Residue replacements in a nanobody against a Gualtarvirus protein

The nanobody covered a patch of beta strands and adjoining loops on the Modifier of suppressor tRNAs from Gualtarvirus, a surface mixing aliphatic, aromatic and polar side chains. All structures and binding effects here were computed, so they are presumably reasonable guesses, but none was measured.

The target, possibly one domain of the protein: MLKENEKYIINGEEYTFTVDVDTSGMFSNPVALFSNGDKIIKVVYSRLSREYYFSEPIDFNIEYSSYGWRHAN

The starting nanobody: QVQLVESGGGSVQAGGSLRLSCAASGQTSSIIVLGWFRQAPGKEREGVAALIRSSGRTYYADSVKGRFTVSLDNAKNTVYLQMNSLKPEDTALYYCAAIVLLGYGSSPGDGWDYWGQGTQVTVSA

In silico complex, binder last:
Amino acid sequence: MLKENEKYIINGEEYTFTVDVDTSGMFSNPVALFSNGDKIIKVVYSRLSREYYFSEPIDFNIEYSSYGWRHAN
Amino acid sequence: QVQLVESGGGSVQAGGSLRLSCAASGQTSSIIVLGWFRQAPGKEREGVAALIRSSGRTYYADSVKGRFTVSLDNAKNTVYLQMNSLKPEDTALYYCAAIVLLGYGSSPGDGWDYWGQGTQVTVSA
């Protein structure tokens, strides 16, 4: 599982991971944020469509589960 | 920044119809989902309908399926909620909301970044 305020390498750069929203319900959308001081990468999981939206392409495999955000194999 | 402005609310009798509009302005190119919520007095706010901008796919709460239709006019950056066969239990303040990929920070409305002021719908028996 990804841990809030820990660092991860994405697209060759180090980012700090935070969880912006993690609520339940059909119209609730979990949000993950990665920040390096210069920019933020935002990942939205839509519970409605079961699709992921990325503010930019990343080489980091990520998915949302009932236990939170994880690095997917 | 994105601004959302609802209009089209009003009073109708049961069985009637209304169409709500939500005009989006500002950095609208960052919007990925548009949705409608409602809140009746003494109740929690609930999701009503949503539209995925890229695909045009729509989703509805069970309580409104078959009666309500959400649609988008991309040229006007305006999302609509057509409400047919209205019931007294549809009486609520209706809000437009948007999910965006641009910007920083928390989304206190269940992952929805921007919200309109709401438009009142009142359905009398």
């Amino acid at each position: 599982m990804l841990k809030e305020n820990e660092k991860y390498i994405i697209n060759g750069e180090e980012y700090t991971f935070t969880v912006d929203v993690d609520t339940s319900g059909m119209f609730s959308n979990p949000v993950a944020l990665f920040s390096n001081g210069d920019k933020i990468i935002k990942v939205v999981y839509s519970r409605l469509s079961r699709e992921y939206y990325f503010s930019e392409p990343i080489d980091f495999n990520i998915e949302y589960s009932s236990y939170g955000w994880r690095h997917a194999n | 920044q994105v601004q959302l402005v609802e209009s089209g609310g009003g009073s109708v009798q049961a069985g009637g119809s209304l169409r709500l509009s939500c005009a989006a302005s500002g950095q609208t190119s960052s919007i990925i989902v548009l949705g409608w919520f409602r809140q009746a007095p003494g109740k929690e706010r609930e999701g009503v309908a949503a539209l995925i901008r890229s695909s045009g796919r729509t989703y509805y709460a069970d309580s409104v399926k078959g009666r309500f239709t959400v649609s988008l006019d991309n040229a006007k950056n305006t999302v609509y909620l057509q409400m047919n066969s209205l019931k007294p239990e549809d009486t609520a303040l209706y809000y437009c909301a948007a999910i965006v990929l641009l910007g920083y920070g928390s989304s206190p409305g269940d992952g929805w970044d921007y919200w309109g002021q709401g438009t009142q719908v009142t359905v009398s028996a």

Numbering is sequential along each chain, with no antibody scheme. Each round modified the best design so far, called the reference, and was compared with it.

Round 1 tried A50->G in CDR2, and interaction with the target was predicted to be strongly disfavoured. A50 had rested against the target's loop residue F27, and with glycine no reliable binding pose emerged. Losing the methyl group may have left a gap beside that ring or loosened the binder's backbone.

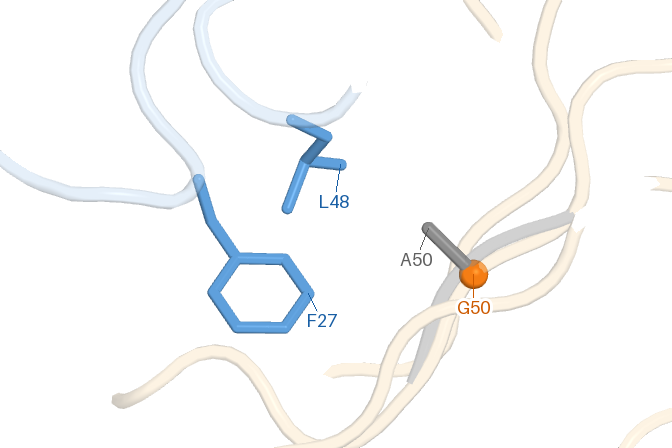
A50->G on the earlier pose near target F27 and L48, with the old side chain gray, the new one orange and target residues blue. The close-ups each come from a single predicted structure, whose polar contacts are dashed; the description keeps to bonds found in a majority of the models.

With I99->V in CDR3 in round 2, predicted binding was stronger, and this became the reference. Isoleucine had packed against the target's N29 and V44, whereas valine only grazed them. Lighter contact does not explain a gain, though the shorter branched side chain may have let the loop settle more comfortably.

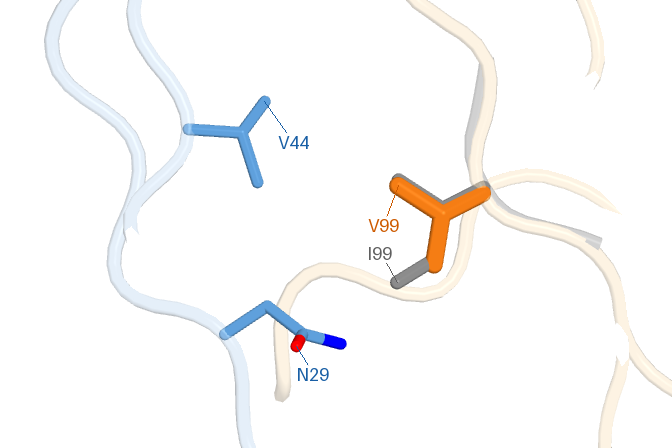
I99->V with target N29 and V44.

In round 3, the computed affinity of the CDR3 variant L101->R declined relative to the reference. Leucine had lain against the target's Y53 and F54, and arginine kept only F54. Elsewhere, binder L102 picked up target S55, and binder Y59 traded its contact with target S49 for a hydrogen bond to the L48 backbone. These gains apparently did not cover the losses in this background.

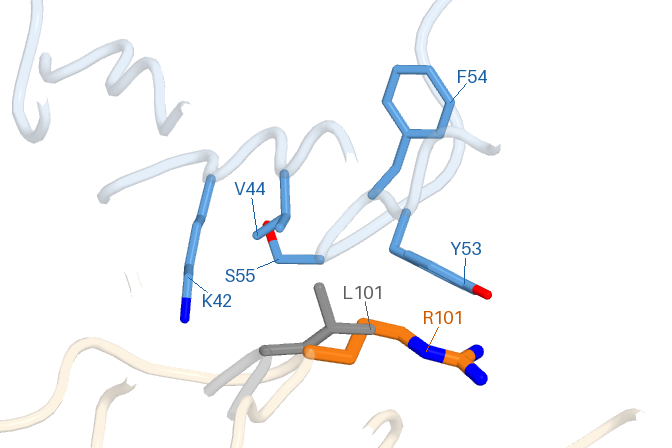
L101->R with target K42, V44, Y53, F54 and S55.

With Y59->N in CDR2 in round 4, the expected affinity fell sharply. The tyrosine had covered the target's loop residues L48 and S49, and the variant had no dependable pose. A small polar amide was probably a poor substitute for a broad ring against leucine.

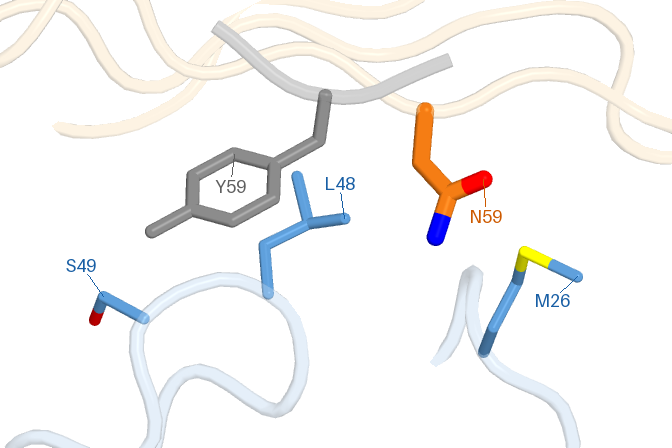
Y59->N with target M26, L48 and S49.

Round 5 paired Y59->S with G111->H in CDR3, and honestly, the prediction looked like a big step backward. Serine retained target L48 but lost S49. G111 had only brushed the target's N29 and V31, while histidine pressed against D20, V21, D22 and N29 and hydrogen-bonded to the backbone of V21 and D22. However, the pose shifted, and binder D110 lost its backbone hydrogen bond with target N29. Either replacement could have been responsible.

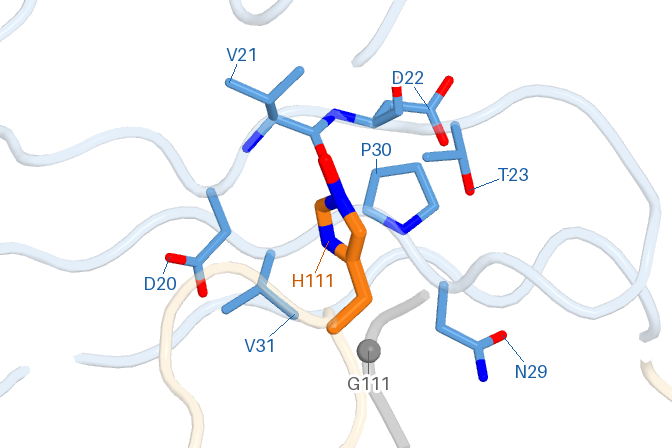
G111->H with target D20 to T23 and N29 to V31.

Under round 6's D113->Y in CDR3, the modelled interaction was heavily disfavoured. The aspartate had formed a salt bridge with the target's K42, which a neutral, bulky tyrosine could not reproduce. No trustworthy pose was found.

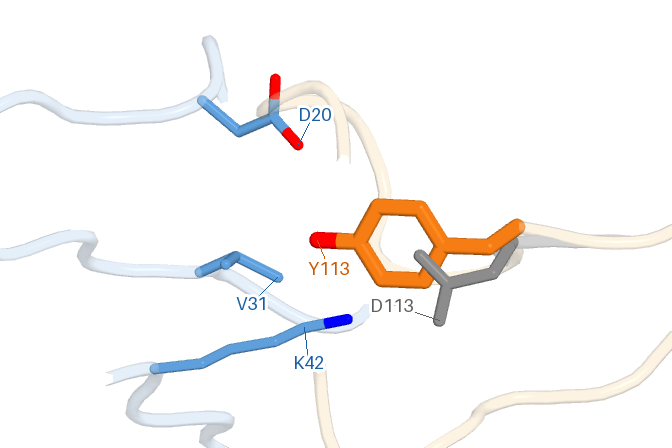
D113->Y on the earlier pose near target D20, V31 and K42.

With V33->I in CDR1 in round 7, binding was predicted to be stronger, and the replacement joined V99 in the reference. Valine had made no consistent target contact, while isoleucine just reached the target's N29 and S46. Binder L101 also gained packing against target S55. The extra carbon plausibly filled a little spare room.

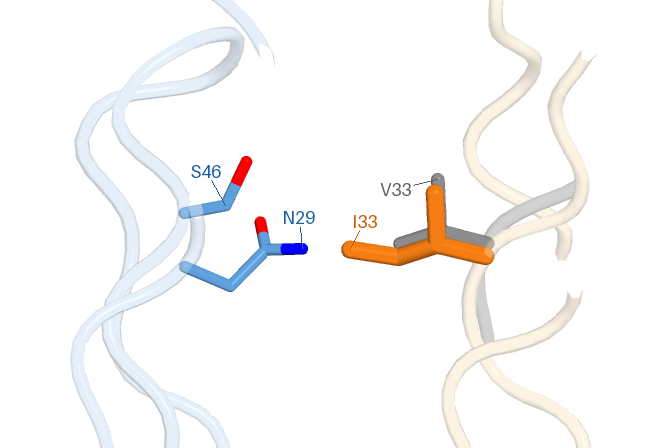
V33->I with target N29 and S46.

In round 8, the computed affinity of the CDR2 variant S54->R was on par with the reference, which was kept. Serine had only skimmed the target's Y53, and arginine found no lasting partner, so there seemed to be little at stake here.

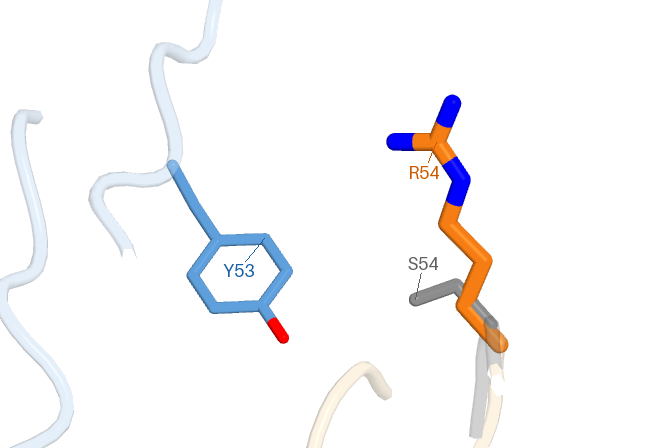
S54->R with target Y53.

With Y59->M and the CDR3 replacement G109->V together in round 9, predicted affinity fell steeply. The tyrosine had sat against target L48 and S49, and the glycine had lightly touched V21 and T23. The variant had no convincing pose. Flexible methionine may have been a poor stand-in for the ring, or branched valine may have strained the loop, but the pair did not separate these possibilities.

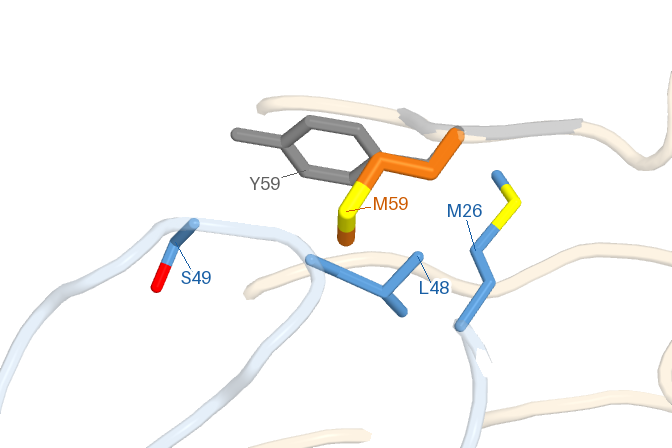
Y59->M on the earlier pose near target M26, L48 and S49.

Round 10 tried G109->S alone, and the prediction looked like a wash, leaving the reference unchanged. Glycine's faint contacts with target V21 and T23 disappeared, and serine made no steady ones. Glycine was apparently dispensable here, although that did not clear the larger valine.

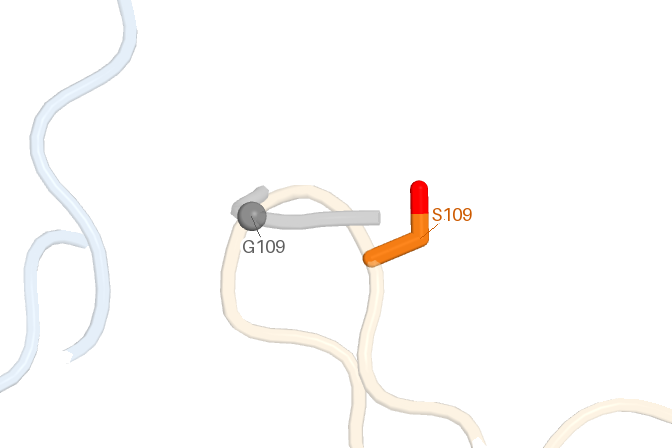
G109->S with the old binder laid onto the new pose and no target residue close enough to draw.

Under round 11's CDR3 pair, L101->R and G103->Y, interaction with the target was predicted to be favoured, and both entered the reference. Leucine had contacted target Y53, F54 and S55. Arginine gave up Y53, kept the other two and hydrogen-bonded to the F54 backbone. At 103, glycine's backbone hydrogen bond to target K42 gave way to tyrosine packing across L33, I40 and K42, a largely nonpolar surface well suited to a ring. Since arginine alone had fared worse, it was tempting to credit the tyrosine. But that earlier test lacked I33, and the tyrosine was never added alone.

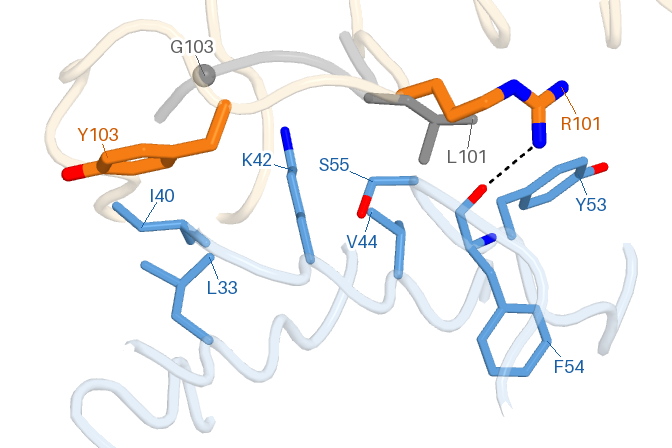
L101->R and G103->Y with target L33, I40, K42, V44, Y53, F54 and S55.

With L102->T and Y103->Q in CDR3 in round 12, modelled binding was weaker than for the reference. Threonine grazed target K42 and S55 just as leucine had. Glutamine kept I40 but lost the tyrosine's contacts with L33 and K42. That lost coverage was a plausible cause, though the threonine could also have contributed.

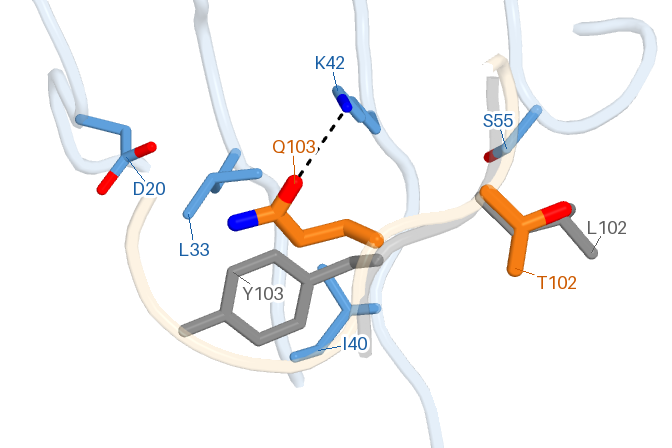
L102->T and Y103->Q with target D20, L33, I40, K42 and S55.

In round 13, the computed affinity of G111->V dropped far below the reference. Glycine had lain close to the target's V21, N29 and V31, touching them only lightly, and valine gave no credible pose. There may have been no room for a branched side chain.

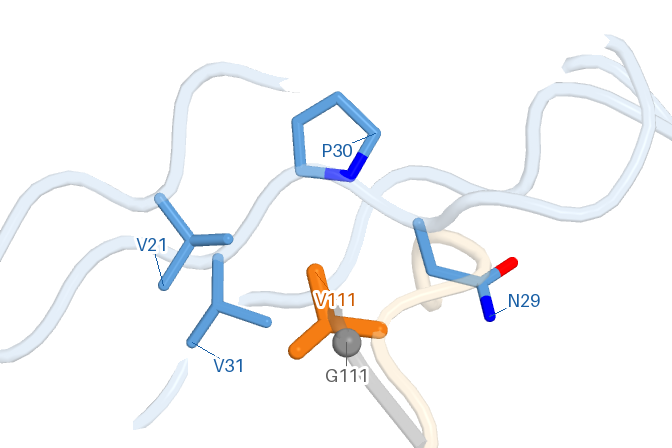
G111->V on the earlier pose near target V21, N29, P30 and V31.

With G111->A in round 14, expected affinity also fell sharply, again without a reliable pose. Even a methyl group was poorly tolerated beside target V21, N29 and V31. That suggested either a very tight approach or a backbone shape that only glycine adopts easily.

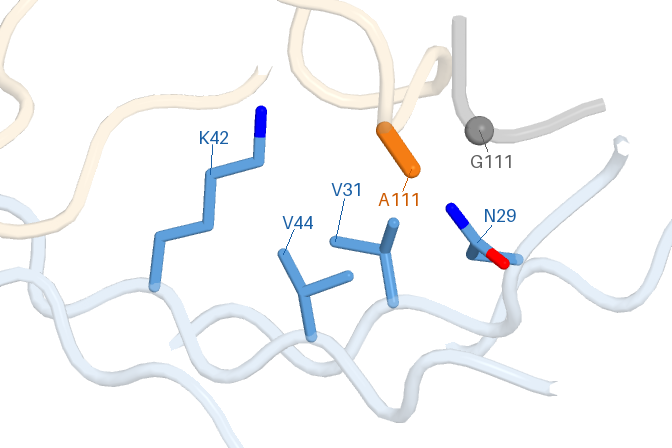
G111->A with target N29, V31, K42 and V44.

Round 15 tried D113->E, which looked like a major step backward in the prediction. The pose that had held aspartate against target K42 could no longer be placed with confidence. Glutamate keeps the charge but is one carbon longer, so reach and geometry seemed to matter as well.

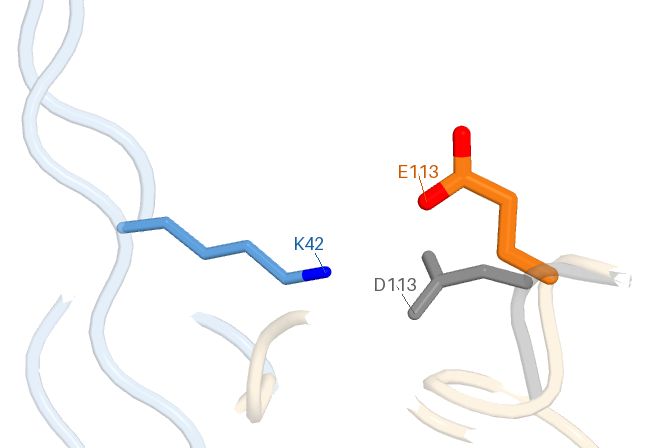
D113->E on the earlier pose near target K42.

Under D113->S in round 16, the predicted interaction was strongly disfavoured. Serine lost the salt bridge to target K42 and found no steady contact, and the pose moved. Binder V100 lost its backbone hydrogen bond to K42, Y103 came off target L33, and Y59 came off S49. New hydrogen bonds, from the binder's S107 backbone to K42 and from Y59 to the target's L48 backbone, did not compensate. The aspartate had probably helped hold CDR3 in position.

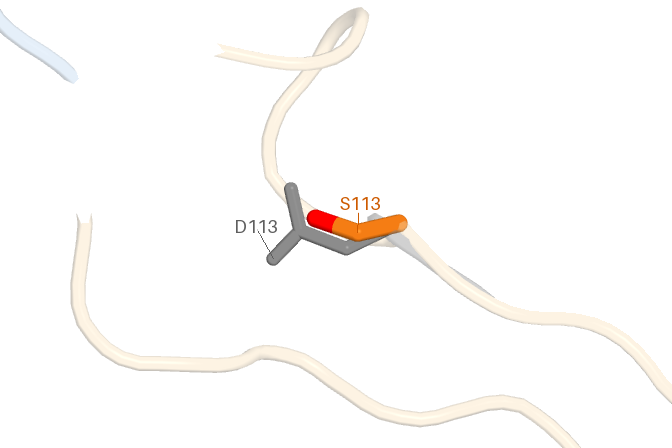
D113->S with the old binder laid onto the new pose and no target residue close enough to draw.

With Y103->E and P108->S in CDR3 in round 17, computed binding was weaker than for the reference. Glutamate lost the tyrosine's packing on target L33, I40 and K42, and made a backbone hydrogen bond to K42 but no salt bridge. Binder Y104 took up contact with L33. Neither residue at 108 steadily touched the target, so losing the ring was the more visible explanation, but removing proline could also have loosened the loop.

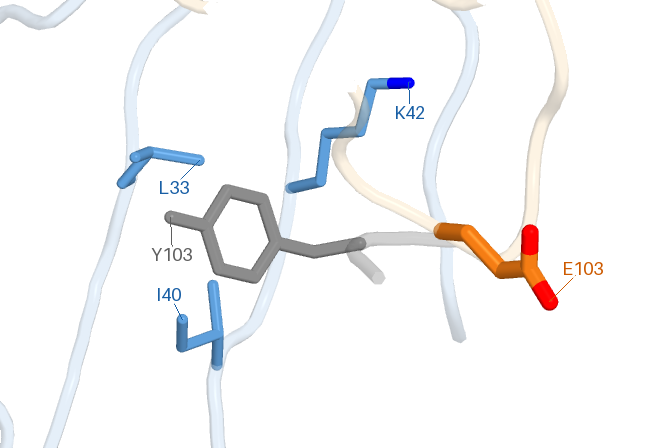
Y103->E with target L33, I40 and K42.

In round 18, the modelled affinity of G111->S declined greatly relative to the reference. Where glycine had skirted target V21, N29 and V31, serine yielded no dependable pose. A small polar side chain thus fared like the nonpolar ones, consistent with a need for glycine itself.

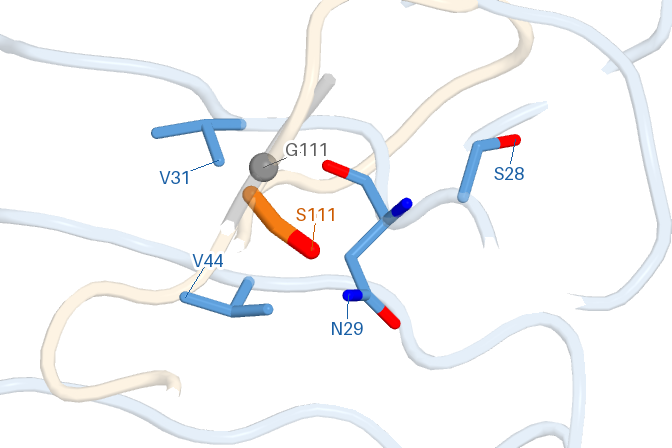
G111->S on the earlier pose near target S28, N29, V31 and V44.

The best design overall was the reference from round 11, carrying V33->I, I99->V, L101->R and G103->Y. It was predicted to bind far better than the starting nanobody, with a confidently modelled interface.

Its sequence: QVQLVESGGGSVQAGGSLRLSCAASGQTSSIIILGWFRQAPGKEREGVAALIRSSGRTYYADSVKGRFTVSLDNAKNTVYLQMNSLKPEDTALYYCAAVVRLYYGSSPGDGWDYWGQGTQVTVSA

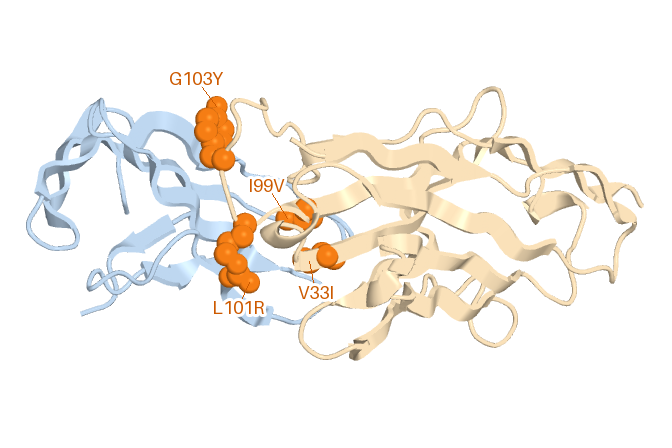
The whole final complex, with the target pale blue, the binder pale orange and side chains that differ from the start as orange spheres.

For this target, the predictions favoured an interface carried mainly by CDR3 and organised around target K42, which met the side chain of binder D113, the backbone of V100 and the ring of Y103. That ring also covered target L33 and I40, and R101 was favoured in its company, against target F54 and S55. Medium-sized branched side chains suited the area around target N29, V44 and S46, with valine at binder 99 and isoleucine at 33. The target's loops were best served by binder A50 against F27 and an aromatic Y59 against L48 and S49. The final model also had binder F37 and W112 at target F27, I32 at Y53, I52 at S49, D110 at T23 and N29, and a salt bridge from R57 to E51, though none of these was varied.

The predictions argued against any side chain at binder 111, against replacing D113 even with glutamate, and against trimming A50 or giving up the ring at 59. Polar replacements of Y103 also fared worse, though only in paired tests. Arginine at 54 and serine at 109 were tolerated but brought no predicted gain.